# Redesigning a minibinder for a post-transcriptional regulator, one candidate at a time

The target is a post-transcriptional regulator from the Terrabacteria group, possibly just one domain of it.

Target sequence: MDFEFSSKEELYQRVKPALRAKAMELKRLGYSHIKENDVWNYLIETKWCKAHDLMLSDIVNDILRANNEKIDMYLKEKLNGDRTQYFDKNLEIL

Starting minibinder, 65 residues: HLNFFLKLKGKNMKYSKKEIKEIIDEAIKFAKESKDPKSMIAILGIFAKKMGPEAEKEFKKRLNQ

Predicted complex (target, then binder):
């Protein structure tokens, strides 16, 4: 039987155990703040949004091989960006 | 932006026997290099079982090598 992915949720559920494995390894390495969703969003925003003809094997390999420090930097930039955007709205008043 | 998911909607993402082996090879490598290989093997075994009996068979085979 062929496996077909018709939605983001279906793909996420298929690779969720790989995301869990990566997040647990990140926790053991001292990145306890990085969760499954963070790894997923990192790869979508930095790699998969520009990709063509992705195979499931590519997705699983990207999850397991993702660079831990780059994920950490991505999260730090995302949090700083959110705070900067919040302060930028307040600057419009000035 | 949903560009990634729009690309997936138009594709039939099927597992070949070759792709199953590639996925299992990487999972085993990741587990063996982990700080806690026993726990990692258990979690990735659940992943292999979810993929189907051929993937589970390959996973168990590779653990014995």
């Amino acid at each position: 039987m062929d496996f077909e992915f018709s939605s983001k949720e279906e793909l996420y559920q298929r690779v969720k155990p790989a995301l869990r494995a990566k997040a647990m390894e990140l926790k053991r390495l001292g990145y306890s703040h990085i969760k499954e969703n963070d790894v997923w969003n990192y790869l979508i925003e930095t790699k998969w949004c520009k990709a063509h003809d992705l195979m499931l094997s590519d997705i699983v390999n990207d999850i397991l091989r993702a660079n831990n420090e780059k994920i950490d930097m991505y999260l730090k930039e995302k949090l700083n960006g959110d705070r900067t955007q919040y302060f930028d709205k307040n600057l419009e008043i000035l | 932006h949903l560009n990634f998911f729009l690309k997936l909607k138009g594709k039939n993402m099927k597992y070949s026997k070759k792709e199953i082996k590639e996925i299992i090879d990487e999972a085993i490598k990741f587990a063996k290099e982990s700080k806690d290989p026993k726990s990692m093997i258990a979690i990735l075994g659940i992943f292999a079982k979810k993929m189907g009996p051929e993937a589970e068979k390959e996973f168990k085979k590779r653990l014995n090598q």

Every structure here is computed, and every effect comes from comparing a prediction model's interface scores, not from a measurement.

## Methionine in place of Phe5, alanine in place of Leu44

Is the variant with methionine in place of Phe5 and alanine in place of Leu44 a weaker or stronger partner for the target? In the parent sequence, Phe5 on helix 1 lies against the target's Lys8, Trp40 and Ile44, while Leu44 on helix 3 meets its Ala21.

Weaker, it appears, and by a large predicted margin, so the parent sequence stands. The model settles on no reliable pose, leaving no new contacts to read. Losing the aromatic ring beside Trp40 may be part of it, but the two mutations can't be separated.

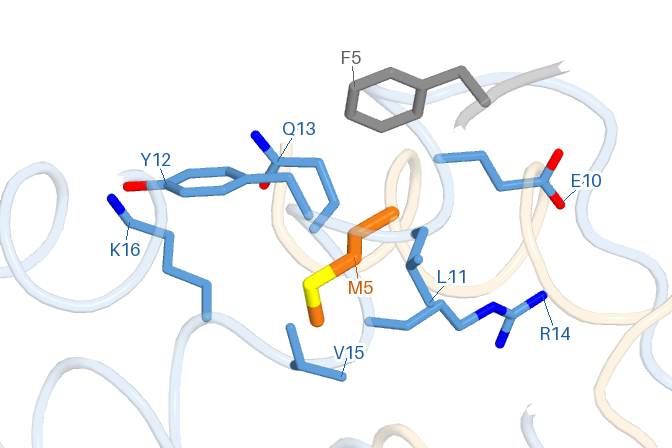
Methionine in place of Phe5, laid onto the parent pose, with the old side chain in gray, the new one in orange and target residues including Leu11 and Arg14 in blue. Dashes in these pictures mark polar contacts in a single prediction; the discussion ignores those that don't recur across predictions.

## Leucine in place of Phe5, arginine in place of Lys9

Is a candidate with leucine in place of Phe5 and arginine in place of Lys9 predicted to bind the target less well than the parent sequence? Phe5 has the same three neighbors as before, and Lys9, in the loop after helix 1, only grazes the target's Ser6.

Yes, much less well, by prediction, and the parent sequence is kept. Again the modelled complex is too uncertain to show what the new residues touch. Leucine is greasy but has no ring, which may matter here. Arginine keeps lysine's positive charge, though its share in the result is unknown.

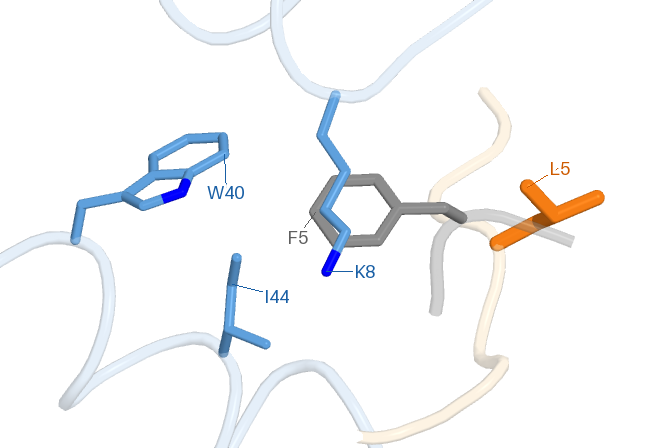
Leucine in place of Phe5, near the target's Lys8, Trp40 and Ile44.

## Methionine in place of Phe4, isoleucine in place of Leu8, lysine in place of Phe47

I'm planning to introduce methionine in place of Phe4, isoleucine in place of Leu8 and lysine in place of Phe47. What happens to predicted binding? Phe4 on helix 1 packs against the target's Leu11, Trp48 and Leu54. Leu8, in the following loop, lightly touches Phe5 and Leu11 of the target. Phe47 on helix 3 covers its Pro17 and Val60.

Predicted binding decreases sharply, and the parent sequence remains in place. No trustworthy pose emerges. One likely problem is lysine's charge, a poor match for nonpolar Pro17 and Val60, but three mutations share the blame.

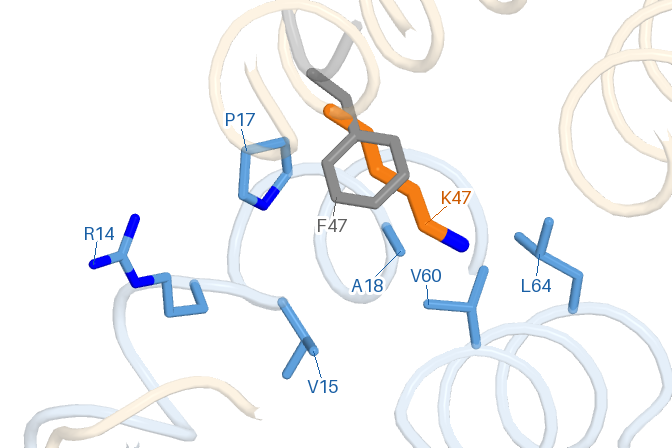
Lysine in place of Phe47, laid onto the parent pose, near the target's Pro17, Val60 and Leu64.

## Tyrosine in place of Asn12, isoleucine in place of Asp36, tyrosine in place of Phe47

Choose one label for tyrosine in place of Asn12, isoleucine in place of Asp36 and tyrosine in place of Phe47: beneficial, detrimental or neutral. Asn12, in a loop, sits against the target's Glu4. Asp36, in the loop before helix 3, forms a salt bridge with its Arg28. Phe47 still covers Pro17 and Val60.

Detrimental, with a large predicted loss; the parent sequence is unchanged. The new contacts can't be read with confidence. Isoleucine has no charge to offer Arg28, which probably hurts, though the trio doesn't isolate that effect.

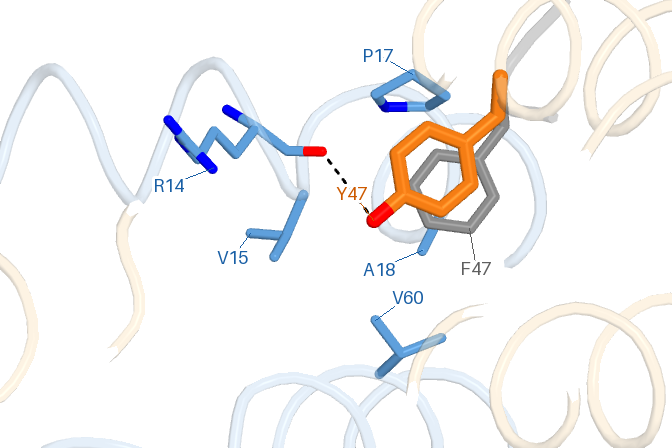
Tyrosine in place of Phe47, near the target's Pro17, Ala18 and Val60.

## Phenylalanine in place of Leu6, threonine in place of Lys35

Does the variant with phenylalanine in place of Leu6 and threonine in place of Lys35 still hold onto the target as well as before? Leu6 on helix 1 has no lasting contact with the target. Lys35, in the loop before helix 3, lies along the target's Arg28 and Leu29, and its backbone hydrogen-bonds to Glu25.

Yes, and even better, according to the prediction, so this candidate becomes the new parent sequence. Phe6 now reaches the target's Trp48 and Leu54. Thr35 keeps the backbone hydrogen bond and adds one from its side chain to Glu25. Some contacts made by Phe5, Tyr15 and Ser34 disappear. The added aromatic surface may help, but the pair arrived together.

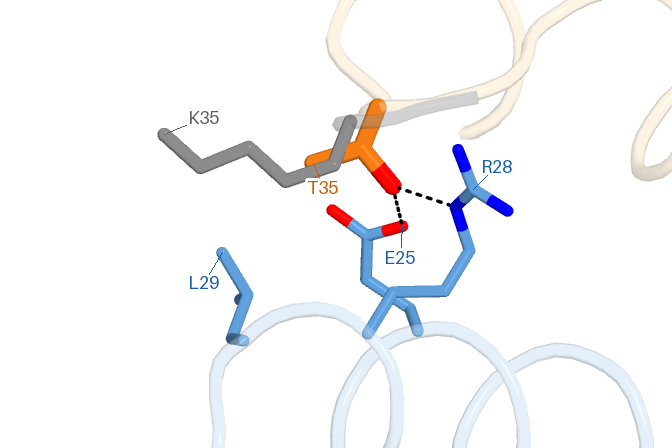
Threonine in place of Lys35, near the target's Glu25, Arg28 and Leu29.

## Glycine in place of Lys11, threonine in place of Ile43, alanine in place of Leu63

Is the variant with glycine in place of Lys11, threonine in place of Ile43 and alanine in place of Leu63 a weaker or stronger partner? Lys11, in a loop, and Leu63 on helix 4 have no stable contact with the target. Ile43 on helix 3 packs on its Ala21 and Met24.

Apparently neither: predicted binding is about the same, and the parent sequence stays. Gly11 and Ala63 remain off the interface. Thr43 keeps Ala21 and Met24 and also meets Arg20, so this spot seems to accept a smaller, more polar side chain.

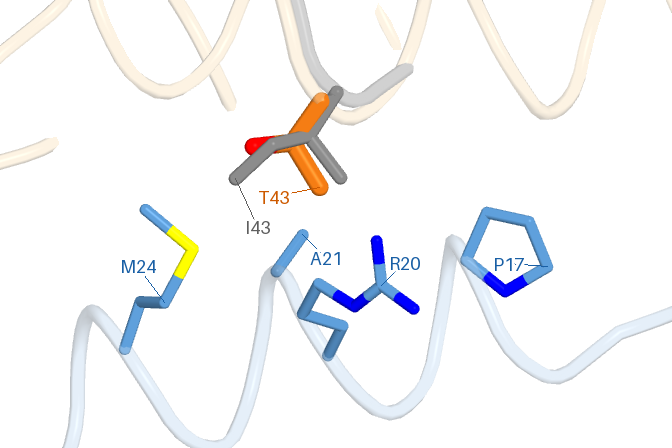
Threonine in place of Ile43, near the target's Arg20, Ala21 and Met24.

## Glycine in place of Lys11, threonine in place of Ile43, threonine in place of Lys50

Does the model expect a candidate with glycine in place of Lys11, threonine in place of Ile43 and threonine in place of Lys50 to be a poorer partner than the parent sequence? Lys11 and Ile43 are placed as before. Lys50, on helix 3, hydrogen-bonds to the backbone of the target's Gln13.

Yes, far poorer, the model predicts, and the parent sequence is retained. With no dependable pose, the contacts can't explain the drop. The first two mutations were tolerated in the previous trio, which casts suspicion on Thr50 without proving its role.

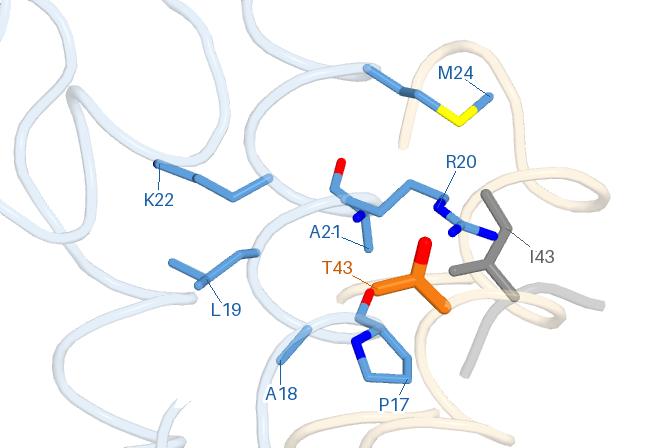
Threonine in place of Ile43, laid onto the parent pose, near the target's Pro17, Ala21 and Met24.

## Glutamate in place of Ser39, threonine in place of Lys50

I'm planning to introduce glutamate in place of Ser39 and threonine in place of Lys50. What happens to predicted binding? Ser39, on helix 3, has no steady partner on the target, and Lys50 bonds to the backbone of Gln13.

Predicted binding drops by a large amount, and the parent sequence carries on. The placement of both new residues is unreliable, so there is no clear structural reason.

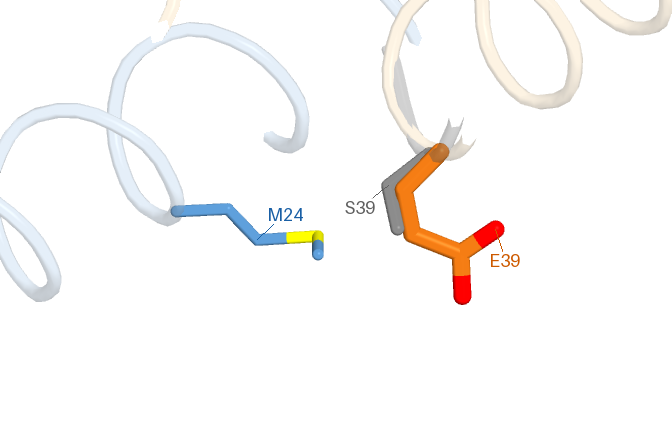
Glutamate in place of Ser39, laid onto the parent pose, near the target's Met24.

## Alanine in place of Lys7, lysine in place of Glu19, alanine in place of Ile23

Choose one label for alanine in place of Lys7, lysine in place of Glu19 and alanine in place of Ile23: beneficial, detrimental or neutral. Lys7 on helix 1 makes no firm contact. On helix 2, Glu19 packs on the target's Met55 and Ser57 and hydrogen-bonds to the backbone of Leu56 and Ser57. Ile23 fits against Leu56, Ser57 and Val60.

Detrimental, by a wide predicted margin, so the parent sequence holds. The model offers no pose worth interpreting. Alanine is much smaller than isoleucine and probably leaves nonpolar surface uncovered, though lysine's reversed charge may matter too.

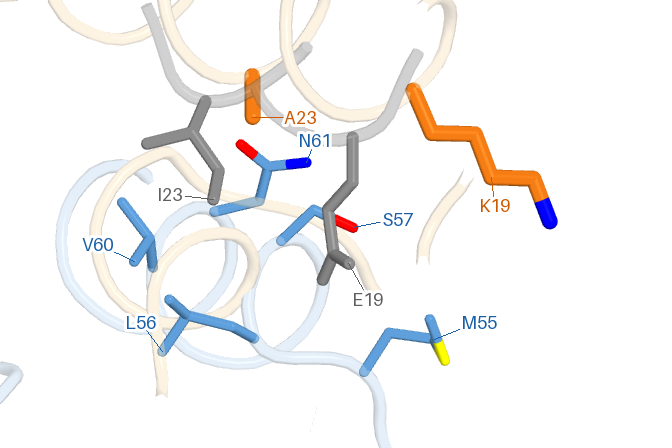
Lysine in place of Glu19 and alanine in place of Ile23, laid onto the parent pose, near the target's Met55, Leu56, Ser57 and Val60.

## Glycine in place of Lys11, alanine in place of Glu26, threonine in place of Ile43

Does the variant with glycine in place of Lys11, alanine in place of Glu26 and threonine in place of Ile43 still hold onto the target as well as before? Lys11 remains free of the target and Ile43 packs on Ala21 and Met24. Glu26, on helix 2, leans on the target's Asn61, Leu64 and Arg65.

Yes, and better, in the model's estimate; all three mutations pass into the new parent sequence. Ala26 only skims Asn61 and Leu64, while Thr43 keeps both of its neighbors. Fewer contacts at position 26 don't explain a gain, and the trio doesn't single out a cause.

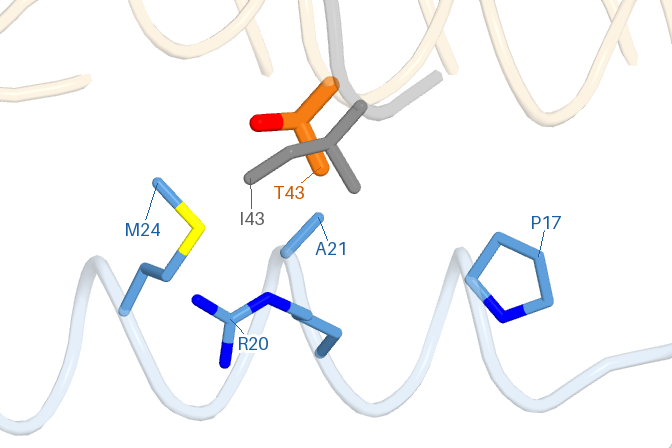
Threonine in place of Ile43, near the target's Pro17, Arg20, Ala21 and Met24.

## Glycine in place of Leu8, valine in place of Phe30, phenylalanine in place of Asp36

Is the variant with glycine in place of Leu8, valine in place of Phe30 and phenylalanine in place of Asp36 a weaker or stronger partner? Leu8 packs on the target's Leu11. Phe30, on helix 2, spans Ala21, Lys22, Glu25 and Leu64. Asp36 keeps its salt bridge with Arg28.

Weaker, it appears, with a large predicted loss, and the parent sequence is not replaced. The pose shifts. Gly8 just brushes Phe3 of the target, Val30 touches only Leu64 and Arg65, and Phe36 rests on Leu29 without the salt bridge. Lost nonpolar cover and lost charge pairing are both plausible causes.

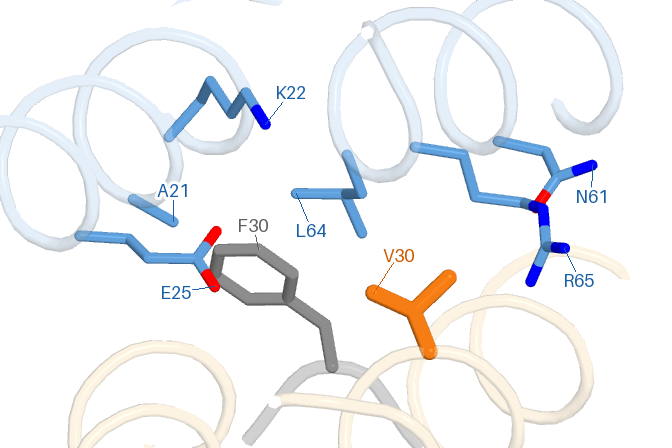
Valine in place of Phe30, near the target's Ala21, Glu25, Leu64 and Arg65.

## Tyrosine in place of Ser34, threonine in place of Phe47

Is a candidate with tyrosine in place of Ser34 and threonine in place of Phe47 predicted to bind less well than the parent sequence? Ser34, in the loop after helix 2, barely meets the target's Glu25, and Phe47 covers Pro17 and Val60.

Yes, less well, by prediction, and the parent sequence stays. Tyr34 gains a hydrogen bond to Glu25, but Thr47 touches Pro17 and Ala21 and loses Val60. The binder also adopts a different pose. Threonine is probably too small and polar to replace phenylalanine here.

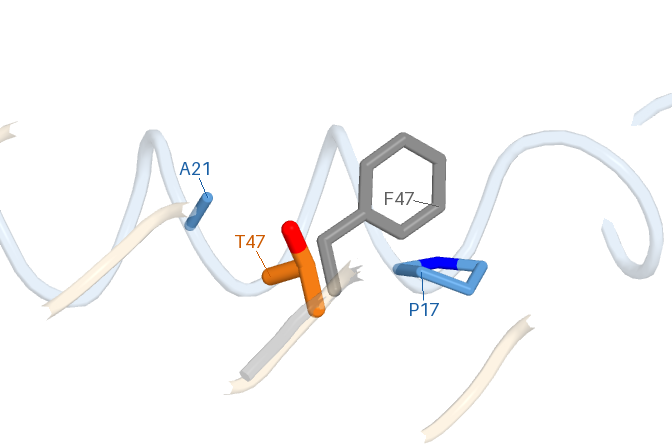
Threonine in place of Phe47, with the old binder laid onto the new pose, near the target's Pro17 and Ala21.

## Methionine in place of Leu2, aspartate in place of Glu19

I'm planning to introduce methionine in place of Leu2 and aspartate in place of Glu19. What happens to predicted binding? Leu2, near the start of the chain, only grazes the target's Ala51. Glu19 packs on Met55 and Ser57 and bonds to the backbone of Leu56 and Ser57.

Predicted binding stays put, and so does the parent sequence. The pose shifts: Met2 packs on the target's Cys49, while the shorter Asp19 is left with a hydrogen bond to Ser57. The gain at one position may offset the loss at the other.

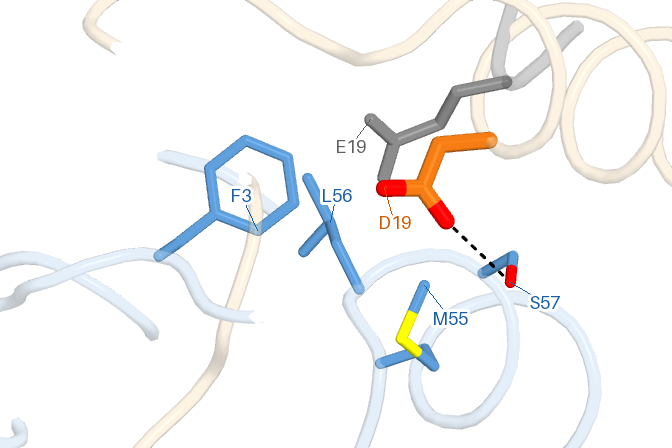
Aspartate in place of Glu19, near the target's Met55, Leu56 and Ser57.

## Lysine in place of Glu22, threonine in place of Lys50

Choose one label for lysine in place of Glu22 and threonine in place of Lys50: beneficial, detrimental or neutral. Glu22, on helix 2, hydrogen-bonds to the target's Ser57. Lys50 now has only a faint contact with Pro17.

Beneficial, the model predicts, and this candidate becomes the parent sequence. Lys22 packs on Ser57, Glu19 picks up a hydrogen bond to Ser57, and the backbone of Thr50 bonds to Arg14. Two other hydrogen bonds vanish. Moving a positive charge away from Arg14's neighborhood may help, but Thr50 featured in two earlier losing candidates, so its effect seems to depend on its companions.

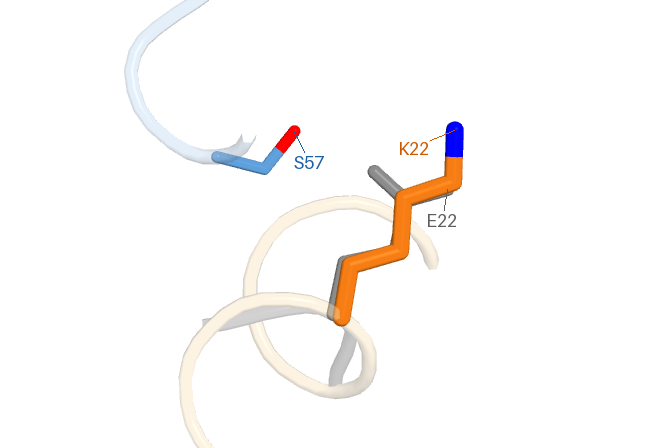
Lysine in place of Glu22, near the target's Ser57.

## Glutamate in place of Lys21, arginine in place of Lys32, glutamate in place of Ser39

Does the variant with glutamate in place of Lys21, arginine in place of Lys32 and glutamate in place of Ser39 still hold onto the target as well as before? Lys21 and Lys32, both on helix 2, lack steady target contacts, and Ser39 only skims Met24 and Arg28.

Yes, just as well, by prediction, so the parent sequence is kept. Glu39 packs on Met24 and forms a salt bridge with Arg28, a natural pairing of opposite charges. That extra contact brings no predicted advantage overall.

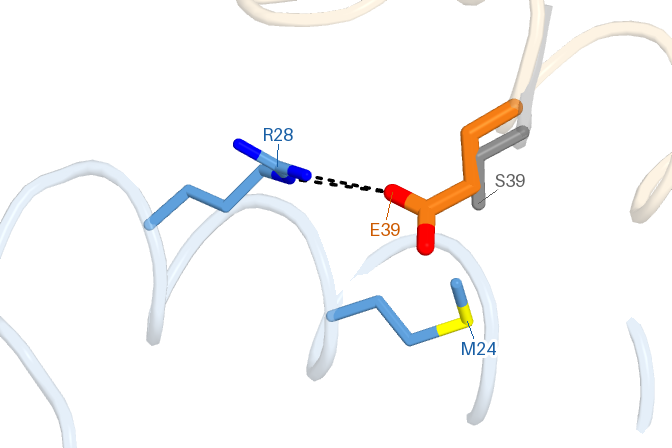
Glutamate in place of Ser39, near the target's Met24 and Arg28.

## Serine in place of Asp25, glutamate in place of Ser39

Is the variant with serine in place of Asp25 and glutamate in place of Ser39 a weaker or stronger partner? Asp25, on helix 2, has no firm target contact, and Ser39 is as lightly engaged as before.

Apparently neither; the predicted change is negligible and the parent sequence remains. Glu39 forms the same salt bridge with Arg28, but the pose shifts and Phe4 loses its contact with the target's Cys49. That loss may cancel the gain.

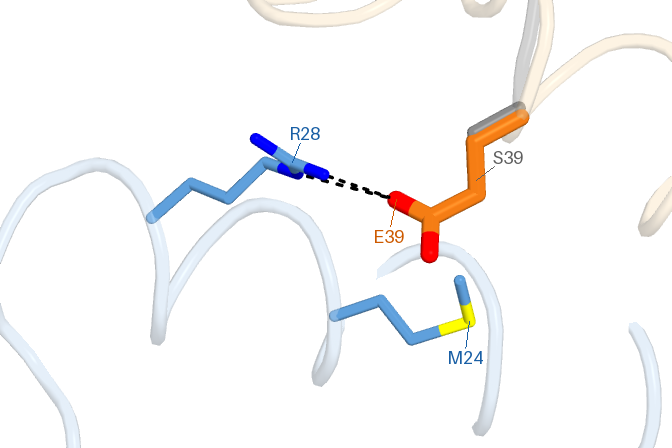
Glutamate in place of Ser39, here alongside serine in place of Asp25, near the target's Met24 and Arg28.

## Leucine in place of Phe5, glutamate in place of Asp36, glutamate in place of Met51

Does the model expect a candidate with leucine in place of Phe5, glutamate in place of Asp36 and glutamate in place of Met51 to be a poorer partner than the parent sequence? Phe5 packs on Lys8, Trp40 and Ile44, Asp36 is paired with Arg28, and Met51, on helix 3, just reaches Arg14.

Yes, a poorer one, according to the model, and the parent sequence is unchanged. Glu36 preserves its salt bridge and Glu51 gains one with Arg14, though Thr50 loses its backbone bond there. Leu5 touches Glu4 and Lys8 but no longer Trp40 or Ile44, the likeliest weak point.

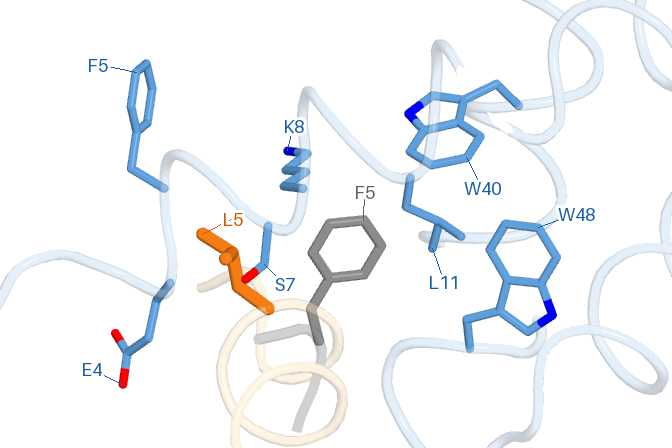
Leucine in place of Phe5, near the target's Glu4, Lys8 and Trp40.

## Lysine in place of Ala26, aspartate in place of Ser39, glutamine in place of Met40

I'm planning to introduce lysine in place of Ala26, aspartate in place of Ser39 and glutamine in place of Met40. What happens to predicted binding? Ala26 and Ser39 touch the target only lightly, whereas Met40, on helix 3, packs on Ala21 and Glu25.

Predicted binding decreases by a large amount, and the parent sequence stands. No dependable pose shows where the new side chains go. Lysine near the target's Arg65 could add repulsion, but the trio leaves this open.

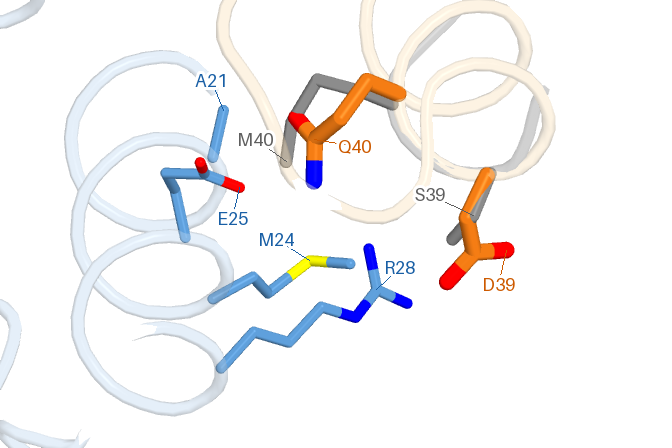
Glutamine in place of Met40 and aspartate in place of Ser39, laid onto the parent pose, near the target's Ala21, Met24, Glu25 and Arg28.

## The best design

The best design overall is the candidate that brought in Lys22 and Thr50. It also carries Phe6, Gly11, Ala26, Thr35 and Thr43, and is predicted to bind far better than the starting design.

Final sequence: HLNFFFKLKGGNMKYSKKEIKKIIDAAIKFAKESTDPKSMIATLGIFAKTMGPEAEKEFKKRLNQ

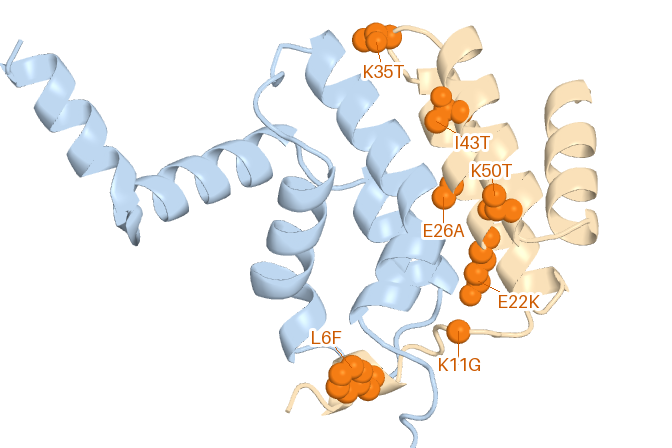
The whole final complex, with the target in pale blue, the binder in pale orange and the side chains that differ from the start as orange spheres.

## What this target wants from a binder

The predictions favor a nonpolar core with well-placed charges around it. At position 5, they favor phenylalanine against the target's Lys8, Trp40 and Ile44; methionine and leucine appear only in losing candidates. At position 47, phenylalanine suits Pro17 and Val60, while lysine, tyrosine and threonine all appear in losers. Large nonpolar residues also look sensible at 23 and 30, where smaller replacements came with large predicted losses. None of these mutations was tested alone.

Around that core, an acid at position 36 pairs with the target's Arg28. Uncharged replacements accompany large predicted losses, and glutamate keeps the salt bridge, though in a weaker-ranked candidate. An acid at 19 serves the stretch from Met55 to Ser57, and aspartate there is tolerated alongside Met2. Threonine at 35 engages Glu25 and belongs to a winning pair.

Small residues can work at the edges: alanine at 26 and threonine at 43 both sit in the best design. Threonine at 50 does too, but its record is mixed. The predictions advise against trimming the nonpolar core or putting charge into it, and against counting on an extra salt bridge: glutamate at 39 gains one with Arg28 twice, with no predicted benefit.